Substitutions in a nanobody against a bacterial cupin protein

The nanobody covers a patch of strands and adjoining loops on a bacterial cupin type-2 domain-containing protein. This surface mixes hydrophobic side chains with charged ones and exposed backbone, and the binder meets it mainly through CDR2 and CDR3.

Target: MKEAKVSRKVFCTQLKGSQRFLRLLGDSNKVKGLKAGLVTLKPKESMGEHKTENKEEALIILKGSAMAYFGKNHKLKIPENSFVFIPPETLHNIKNCGSKILQYVYVTAQVVFSKSR

Starting nanobody: QVQLVESGGGLVQAGDSLRLSCAASGRTSDIIQMAWFRQAPGKEREFVAAINVPTDSTYYADSVRGRFTISKDNAKNTVNLRMNSLKSEDTAIYYCAAKTSFTDISSVIRGEKLYWGQGTQVTVSS

Structure prediction before any mutation:
Amino acid sequence: MKEAKVSRKVFCTQLKGSQRFLRLLGDSNKVKGLKAGLVTLKPKESMGEHKTENKEEALIILKGSAMAYFGKNHKLKIPENSFVFIPPETLHNIKNCGSKILQYVYVTAQVVFSKSR
Amino acid sequence: QVQLVESGGGLVQAGDSLRLSCAASGRTSDIIQMAWFRQAPGKEREFVAAINVPTDSTYYADSVRGRFTISKDNAKNTVNLRMNSLKSEDTAIYYCAAKTSFTDISSVIRGEKLYWGQGTQVTVSS
């Protein structure tokens, strides 16, 4: 069987189940421009404070609602079925402050400003 | 359950480099953070480095920042610790650890509710 030698061109992954983290796109898929994952947070859990660095990030809230923290004193409640954009160099943390499971997809893309002509 | 097996320890000279690896098995899809700790004889186990798997964010103890690098290989379910510019003070048993719940990194740094490997010895001679 040579299945390990064939790169996928198009694929589909159903977003179901209760996995805490499922990587949807990453290095193992030979994808260079995007990373993506499905995150499931129980009440009171958080992704952990981190910075987007040289990446743009989008979130899609599938279930529950998120509380997004931007530094110490800025927060935004993000309801179910929302799309969120987070620009580069943004310190943030996504937390489940509700009583239901929070499930969301994130997608990141590196911002390239180099002269690649 | 998650099982962790460290490798790559050994005897080296001060100034040398060494690479530790930690292979994870079992329910690896539940792993959210991976970390390295170390314990020198007669001392408490101390935090060395951690990586948040979803974000690739990395964290280091002050004593190793700039010298050690944590990284992961998702295809092999491994986390690595590259240790450069080793000092005699780095002599310790190095433990791989994993967390399967989402929490702030401070919980990991404090060693709370982690799965642990058996450890690998690193000895740095002067």

Numbering is sequential along each chain, not by an antibody scheme. All structures are models, and every verdict on binding is predicted from them, not measured. Each step makes substitutions in the binder and is compared with the incumbent, the best design so far.

Step 1. Serine 29 goes to glycine, serine 57 to tyrosine and tyrosine 59 to asparagine. The serines only graze the target, Ser29 at Gln19 and Phe21 and Ser57 at His50, while Tyr59 hydrogen-bonds to the target's Glu49 backbone. The variant is a much better predicted binder and becomes the incumbent. Tyr57 packs against the target's His50 and Lys51, Gly29 remains peripheral, and Asn59 makes no lasting contact. CDR3 gains hydrogen bonds to the target's Ser46 and Asn93. The added aromatic surface is a plausible cause, though no substitution is isolated.

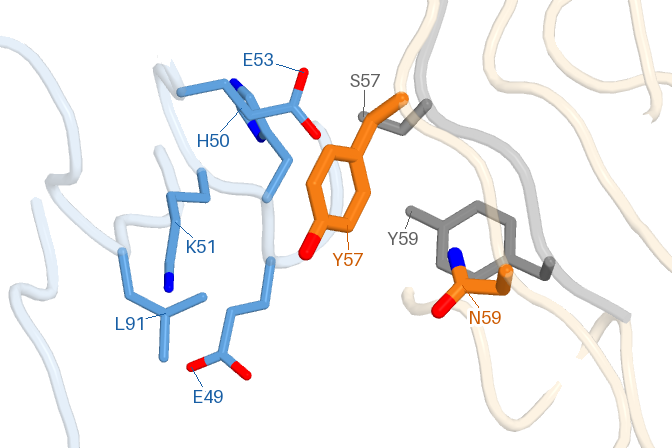
Serine 57 to tyrosine and tyrosine 59 to asparagine near the target's Glu49, His50 and Lys51, with old side chains gray, new ones orange and target residues blue. In every panel, a dashed line is a polar contact in that particular model; the text goes by what most predictions agree on, which may be fewer bonds.

Step 2. Proline 54 becomes valine, phenylalanine 102 valine and aspartate 104 glutamate. On the target, Pro54 rests on Phe21 and Met47, Phe102 nestles among Arg20, Val39, Leu41, Glu45 and Met47, and Asp104 hydrogen-bonds to Ser46 and Asn93. This is a far poorer predicted binder, with no reliable placement. Valine may be too small to replace the phenyl ring.

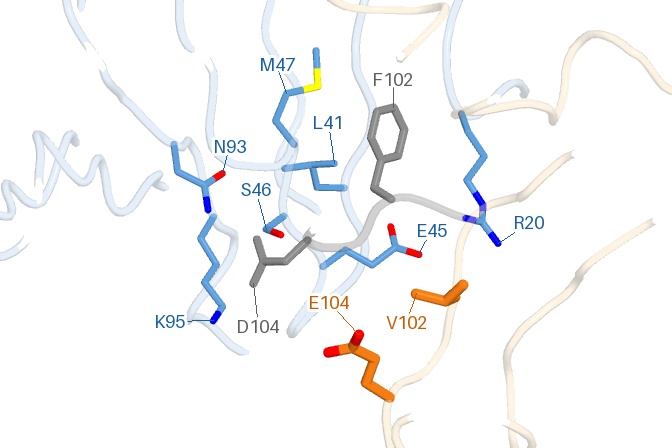
Phenylalanine 102 to valine and aspartate 104 to glutamate, laid onto the incumbent's pose near the target's Leu41, Ser46 and Asn93.

Step 3. The substitutions are proline 54 to aspartate, aspartate 56 to glutamate and threonine 100 to aspartate. Pro54's backbone bonds to the target's Tyr106, Asp56 pairs with its Lys35, and Thr100's backbone bonds to its Arg20. A much poorer predicted binder results, and the model cannot settle on a complex. A carboxylate at 54 probably suits the target's nonpolar Phe21 and Met47 badly.

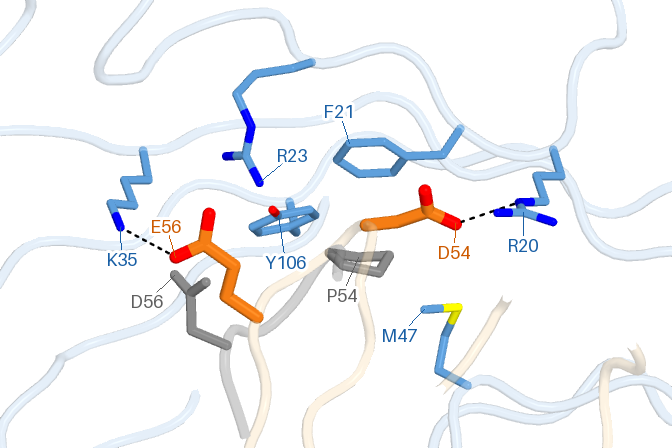
Proline 54 to aspartate and aspartate 56 to glutamate near the target's Phe21, Lys35 and Met47.

Step 4. Threonine 100, whose backbone bonds to the target's Arg20, goes to isoleucine. The variant is a far poorer predicted binder and cannot be docked convincingly. The contacts do not explain this, since isoleucine offers the same backbone. Perhaps the threonine helps shape CDR3.

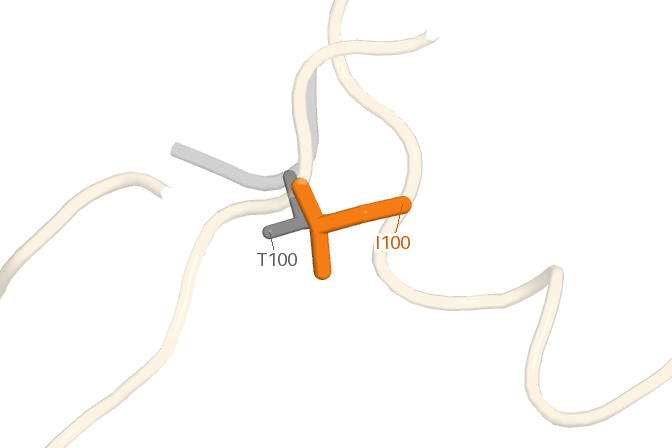
Threonine 100 to isoleucine, laid onto the incumbent's pose, with no target residue close enough to draw.

Step 5. Threonine 55, lying against the target's Met47 and His50, goes to arginine. This gives a better predicted binder, which takes over as incumbent. Arg55 packs along the target's Met47 and Tyr106 and forms a salt bridge with its Glu57, so the likely gain is reaching a charge that threonine cannot. Nearby, Tyr57 replaces Asn52 as the binder's hydrogen-bond partner for the target's Met47 backbone, and Pro54 leaves Met47 while gaining a backbone bond to the target's Arg23.

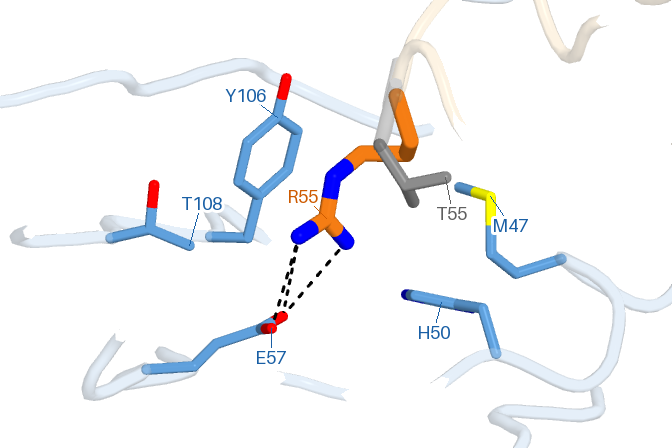
Threonine 55 to arginine among the target's Met47, His50, Glu57 and Tyr106.

Step 6. Proline 54 changes to isoleucine, tyrosine 57 to methionine and phenylalanine 102 to tyrosine. The old residues sit respectively on the target's Phe21, on its Gly48 and His50, and in the pocket by its Val39 and Leu41. The outcome is a much poorer predicted binder whose position is unresolved. The pocket may not accept a hydroxyl, but two other packing residues change as well.

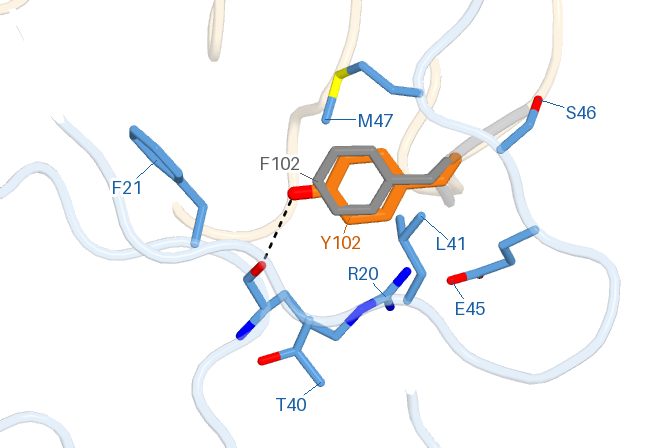
Phenylalanine 102 to tyrosine near the target's Arg20, Leu41, Glu45 and Met47.

Step 7. Asparagine 52 goes to leucine, aspartate 56 to glutamate and asparagine 59 to tyrosine. Asn52 now just brushes the target's Met47, Asp56 is loosely near its Arg23 and Lys35, and Asn59 has no regular partner. The variant is a far poorer predicted binder, lacking a credible binding mode. Such faint contacts do not account for the loss, so CDR2's own shape may be disturbed.

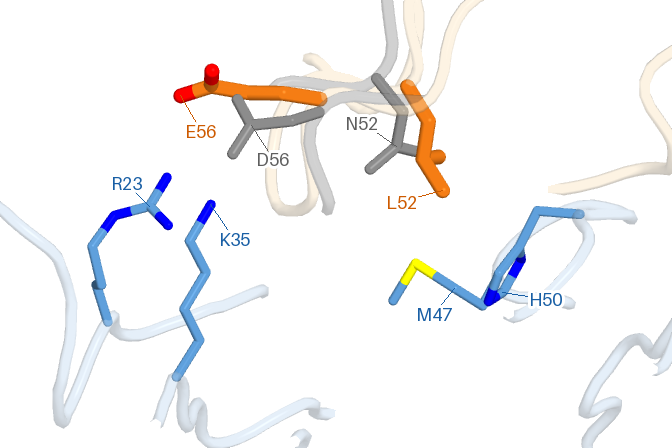
Aspartate 56 to glutamate and asparagine 52 to leucine near the target's Arg23, Lys35 and Met47.

Step 8. Proline 54 becomes glutamine, serine 101 glycine and aspartate 104 asparagine. Pro54 covers the target's Phe21, Ser101 skims its Arg20 and Glu45, and Asp104 bonds to its Ser46 and Asn93. Together they make a much poorer predicted binder, with no trustworthy orientation. Removing a proline and adding a glycine could loosen both loops.

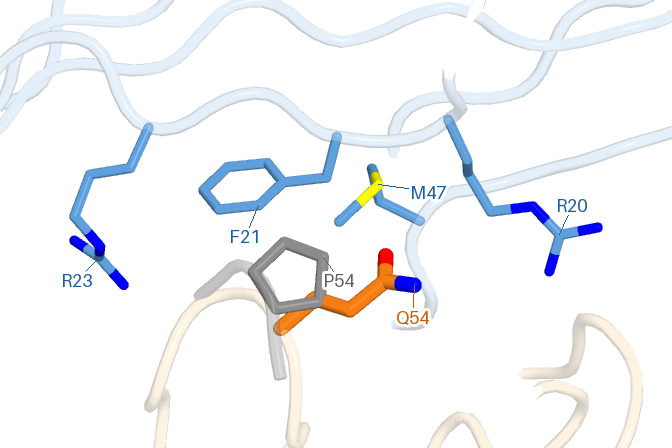
Proline 54 to glutamine near the target's Phe21, Arg23 and Met47.

Step 9. Next come asparagine 52 to glutamate, tyrosine 57 to phenylalanine and threonine 103 to glycine. Asn52 is marginal, Tyr57 bonds to the target's Met47 backbone, and Thr103 pairs backbone to backbone with its Ser46. This too is a far poorer predicted binder, and no firm complex emerges. Losing the tyrosine hydroxyl or making CDR3 more flexible could each contribute.

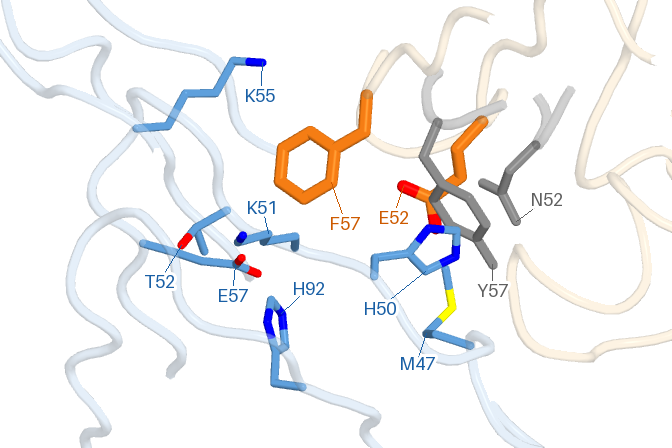
Tyrosine 57 to phenylalanine and asparagine 52 to glutamate near the target's Met47, His50 and Lys51.

Step 10. Arginine 55 goes to isoleucine, tyrosine 57 to tryptophan and serine 101 to aspartate. Arg55 bridges to the target's Glu57, the binder's Tyr57 lies on the target's Gly48 and His50, and Ser101 contributes little contact. The design is a much poorer predicted binder, without a dependable pose. Isoleucine cannot make the salt bridge, and tryptophan may crowd the target's loop.

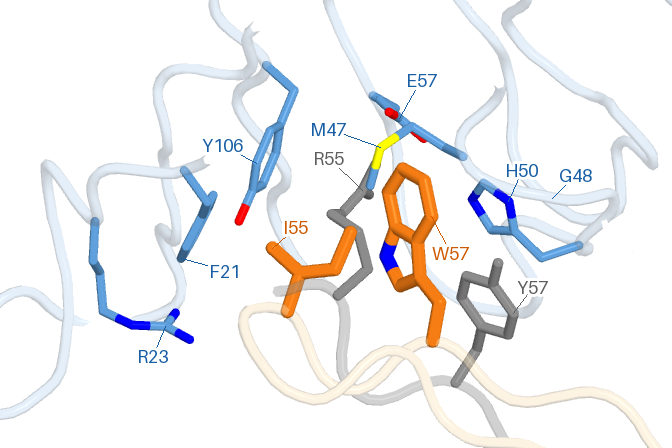
Arginine 55 to isoleucine and tyrosine 57 to tryptophan near the target's Met47, His50 and Glu57.

Step 11. The same residues, with the same contacts, change differently: arginine 55 to aspartate, tyrosine 57 to arginine and serine 101 to glutamate. Again we get a far poorer predicted binder that the model cannot place. Repulsion is plausible, since Asp55 would face the target's Glu57 and Glu101 would lie near its Glu45.

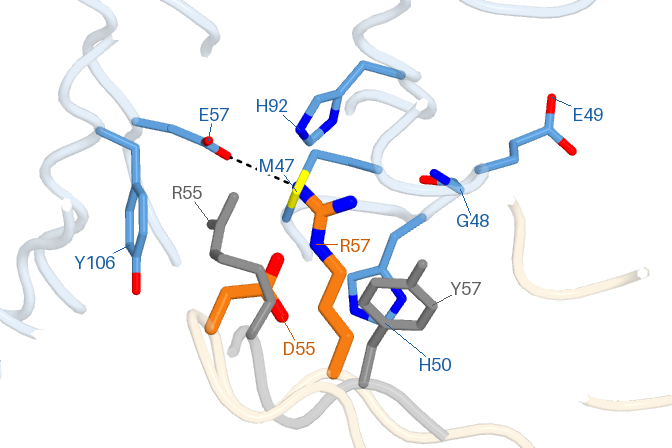
Tyrosine 57 to arginine and arginine 55 to aspartate near the target's Glu49, His50 and Glu57.

Step 12. Proline 54 goes to tyrosine, arginine 55 to tryptophan and threonine 103 to glutamine. The first two pack against the target's Phe21, Met47 and Tyr106, and Thr103 holds its Ser46 backbone. The variant is a much poorer predicted binder, its docking uncertain. Two adjacent aromatics may be too bulky here.

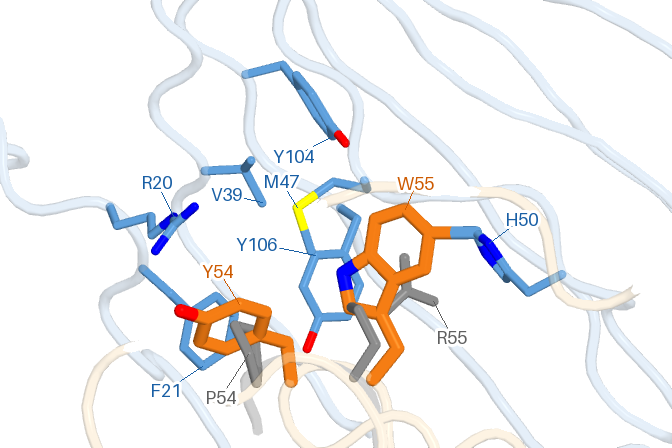
Arginine 55 to tryptophan and proline 54 to tyrosine near the target's Phe21, Met47 and Tyr106.

Step 13. Valine 53 becomes alanine, arginine 55 tryptophan and tyrosine 57 phenylalanine. Val53's backbone bonds to the target's Arg23, while Arg55 and Tyr57 engage its Glu57 and Met47 backbone respectively. What results is a far poorer predicted binder with no clear seat on the target. The ring at 57 survives, but losing both the charge and the hydroxyl may be costly.

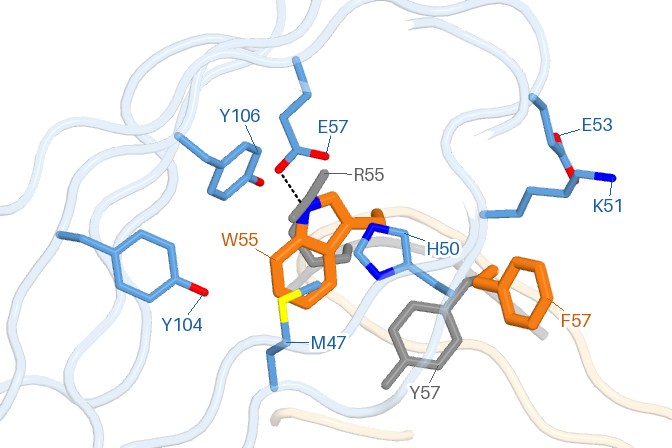
Arginine 55 to tryptophan and tyrosine 57 to phenylalanine near the target's His50, Glu57 and Tyr106.

Step 14. The substitutions are valine 53 to glutamate, phenylalanine 102 to serine and threonine 103 to serine. Val53 bonds to the target's Arg23, Phe102 fills the pocket by its Leu41, and both CDR3 residues pair with its Ser46 backbone. This is a much poorer predicted binder, and no convincing arrangement is found. An emptied pocket is the likeliest explanation.

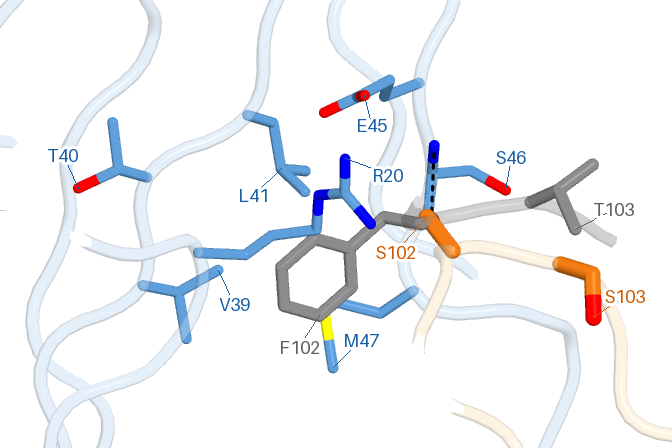
Phenylalanine 102 and threonine 103 to serine near the target's Val39, Leu41 and Ser46.

Step 15. Glutamine 33 goes to tyrosine, aspartate 56 to glutamate and asparagine 59 back to tyrosine. Gln33 and Asn59 have no lasting partners, and Asp56 only grazes the target's Arg23 and Lys35. The variant is a better predicted binder and is carried forward. Glu56, one methylene longer, forms salt bridges with both basic residues. Tyr59 regains the target's Glu49 backbone, and Tyr33 lightly touches its Met47 and Gly48. Asn52 retakes the target's Met47 backbone from Tyr57, Pro54 returns to Met47, and Arg55 adds a hydrogen bond to the target's His50. Step 7 shares the substitutions at 56 and 59, which casts suspicion on Leu52 there, although position 33 also differs.

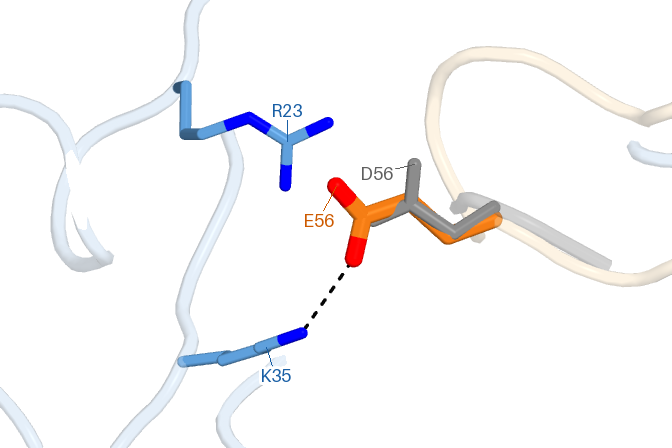
Aspartate 56 to glutamate beside the target's Arg23 and Lys35.

Step 16. Arginine 55 reverts to threonine, glutamate 56 to aspartate and tyrosine 57 to serine. These residues hold the target's Glu57, its Arg23 and Lys35, and its His50 and Lys51, respectively. The reversion is a far poorer predicted binder. Thr55 still packs on the target's Met47 and His50, but Asp56 pairs only with Lys35 and Ser57 hardly meets His50. Pro54 loses its bond to the target's Arg23, and a new one from the binder's Asn74 to the target's Asp27 evidently does not compensate. The shorter side chains seem to lack the reach.

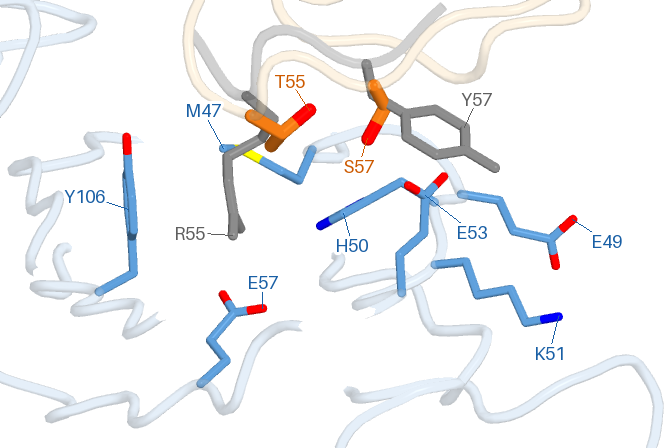
Arginine 55 to threonine and tyrosine 57 to serine near the target's His50, Lys51 and Glu57.

Step 17. Arginine 55 goes to lysine. The arginine packs on the target's Met47, His50 and Tyr106, hydrogen-bonds to His50 and pairs with Glu57. Lysine gives a poorer predicted binder, so the incumbent stands. Lys55 keeps all those contacts, leaving the difference largely unexplained, though the flat guanidinium may fit better. Pro54 loses the target's Met47 and Tyr57 its Lys51, while Tyr33 and Tyr57 gain hydrogen bonds to the target's backbone.

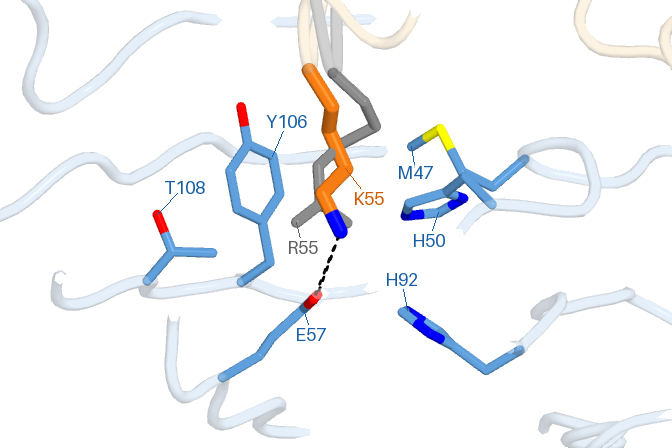
Arginine 55 to lysine among the target's Met47, His50, Glu57 and Tyr106.

The best design comes from step 15. It is a far better predicted binder than the start, has a confidently modelled interface, and carries the substitutions Gly29, Tyr33, Arg55, Glu56 and Tyr57.

Final nanobody: QVQLVESGGGLVQAGDSLRLSCAASGRTGDIIYMAWFRQAPGKEREFVAAINVPREYTYYADSVRGRFTISKDNAKNTVNLRMNSLKSEDTAIYYCAAKTSFTDISSVIRGEKLYWGQGTQVTVSS

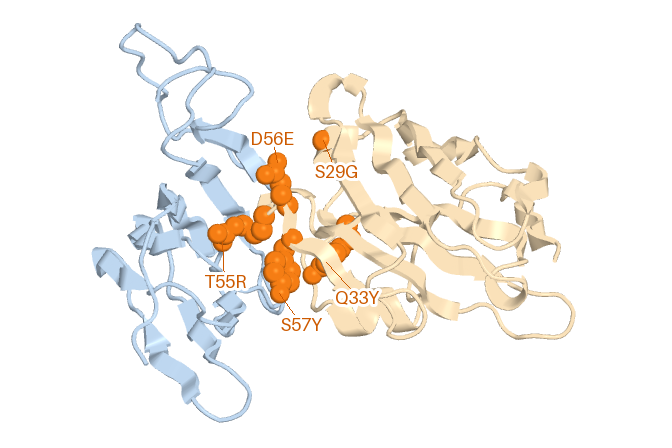
The final complex, with the target pale blue, the binder pale orange and side chains that differ from the start as orange spheres.

Against this target, the predictions favor a CDR2 with reach and matched charge. They prefer arginine at 55 for the target's Glu57, glutamate at 56 for its Arg23 and Lys35, and tyrosine at 57 against its His50 and Lys51. Binder Pro54 supplies compact packing on the target's Phe21 and Met47, while Asn52 and Tyr59 offer polar groups to the target's exposed backbone.

In CDR3, the models favor keeping Phe102 in the pocket by the target's Val39, Leu41 and Met47. They also retain Thr103 against the target's Ser46 backbone and Asp104 for its Ser46, Asn93 and Lys95.

Isoleucine for Thr100 and lysine for Arg55 are each disfavored on their own. Replacing Asn52, Pro54 or Phe102, or putting an acidic or hydrophobic residue at 55, also looks unwise, although those warnings rest on combined substitutions.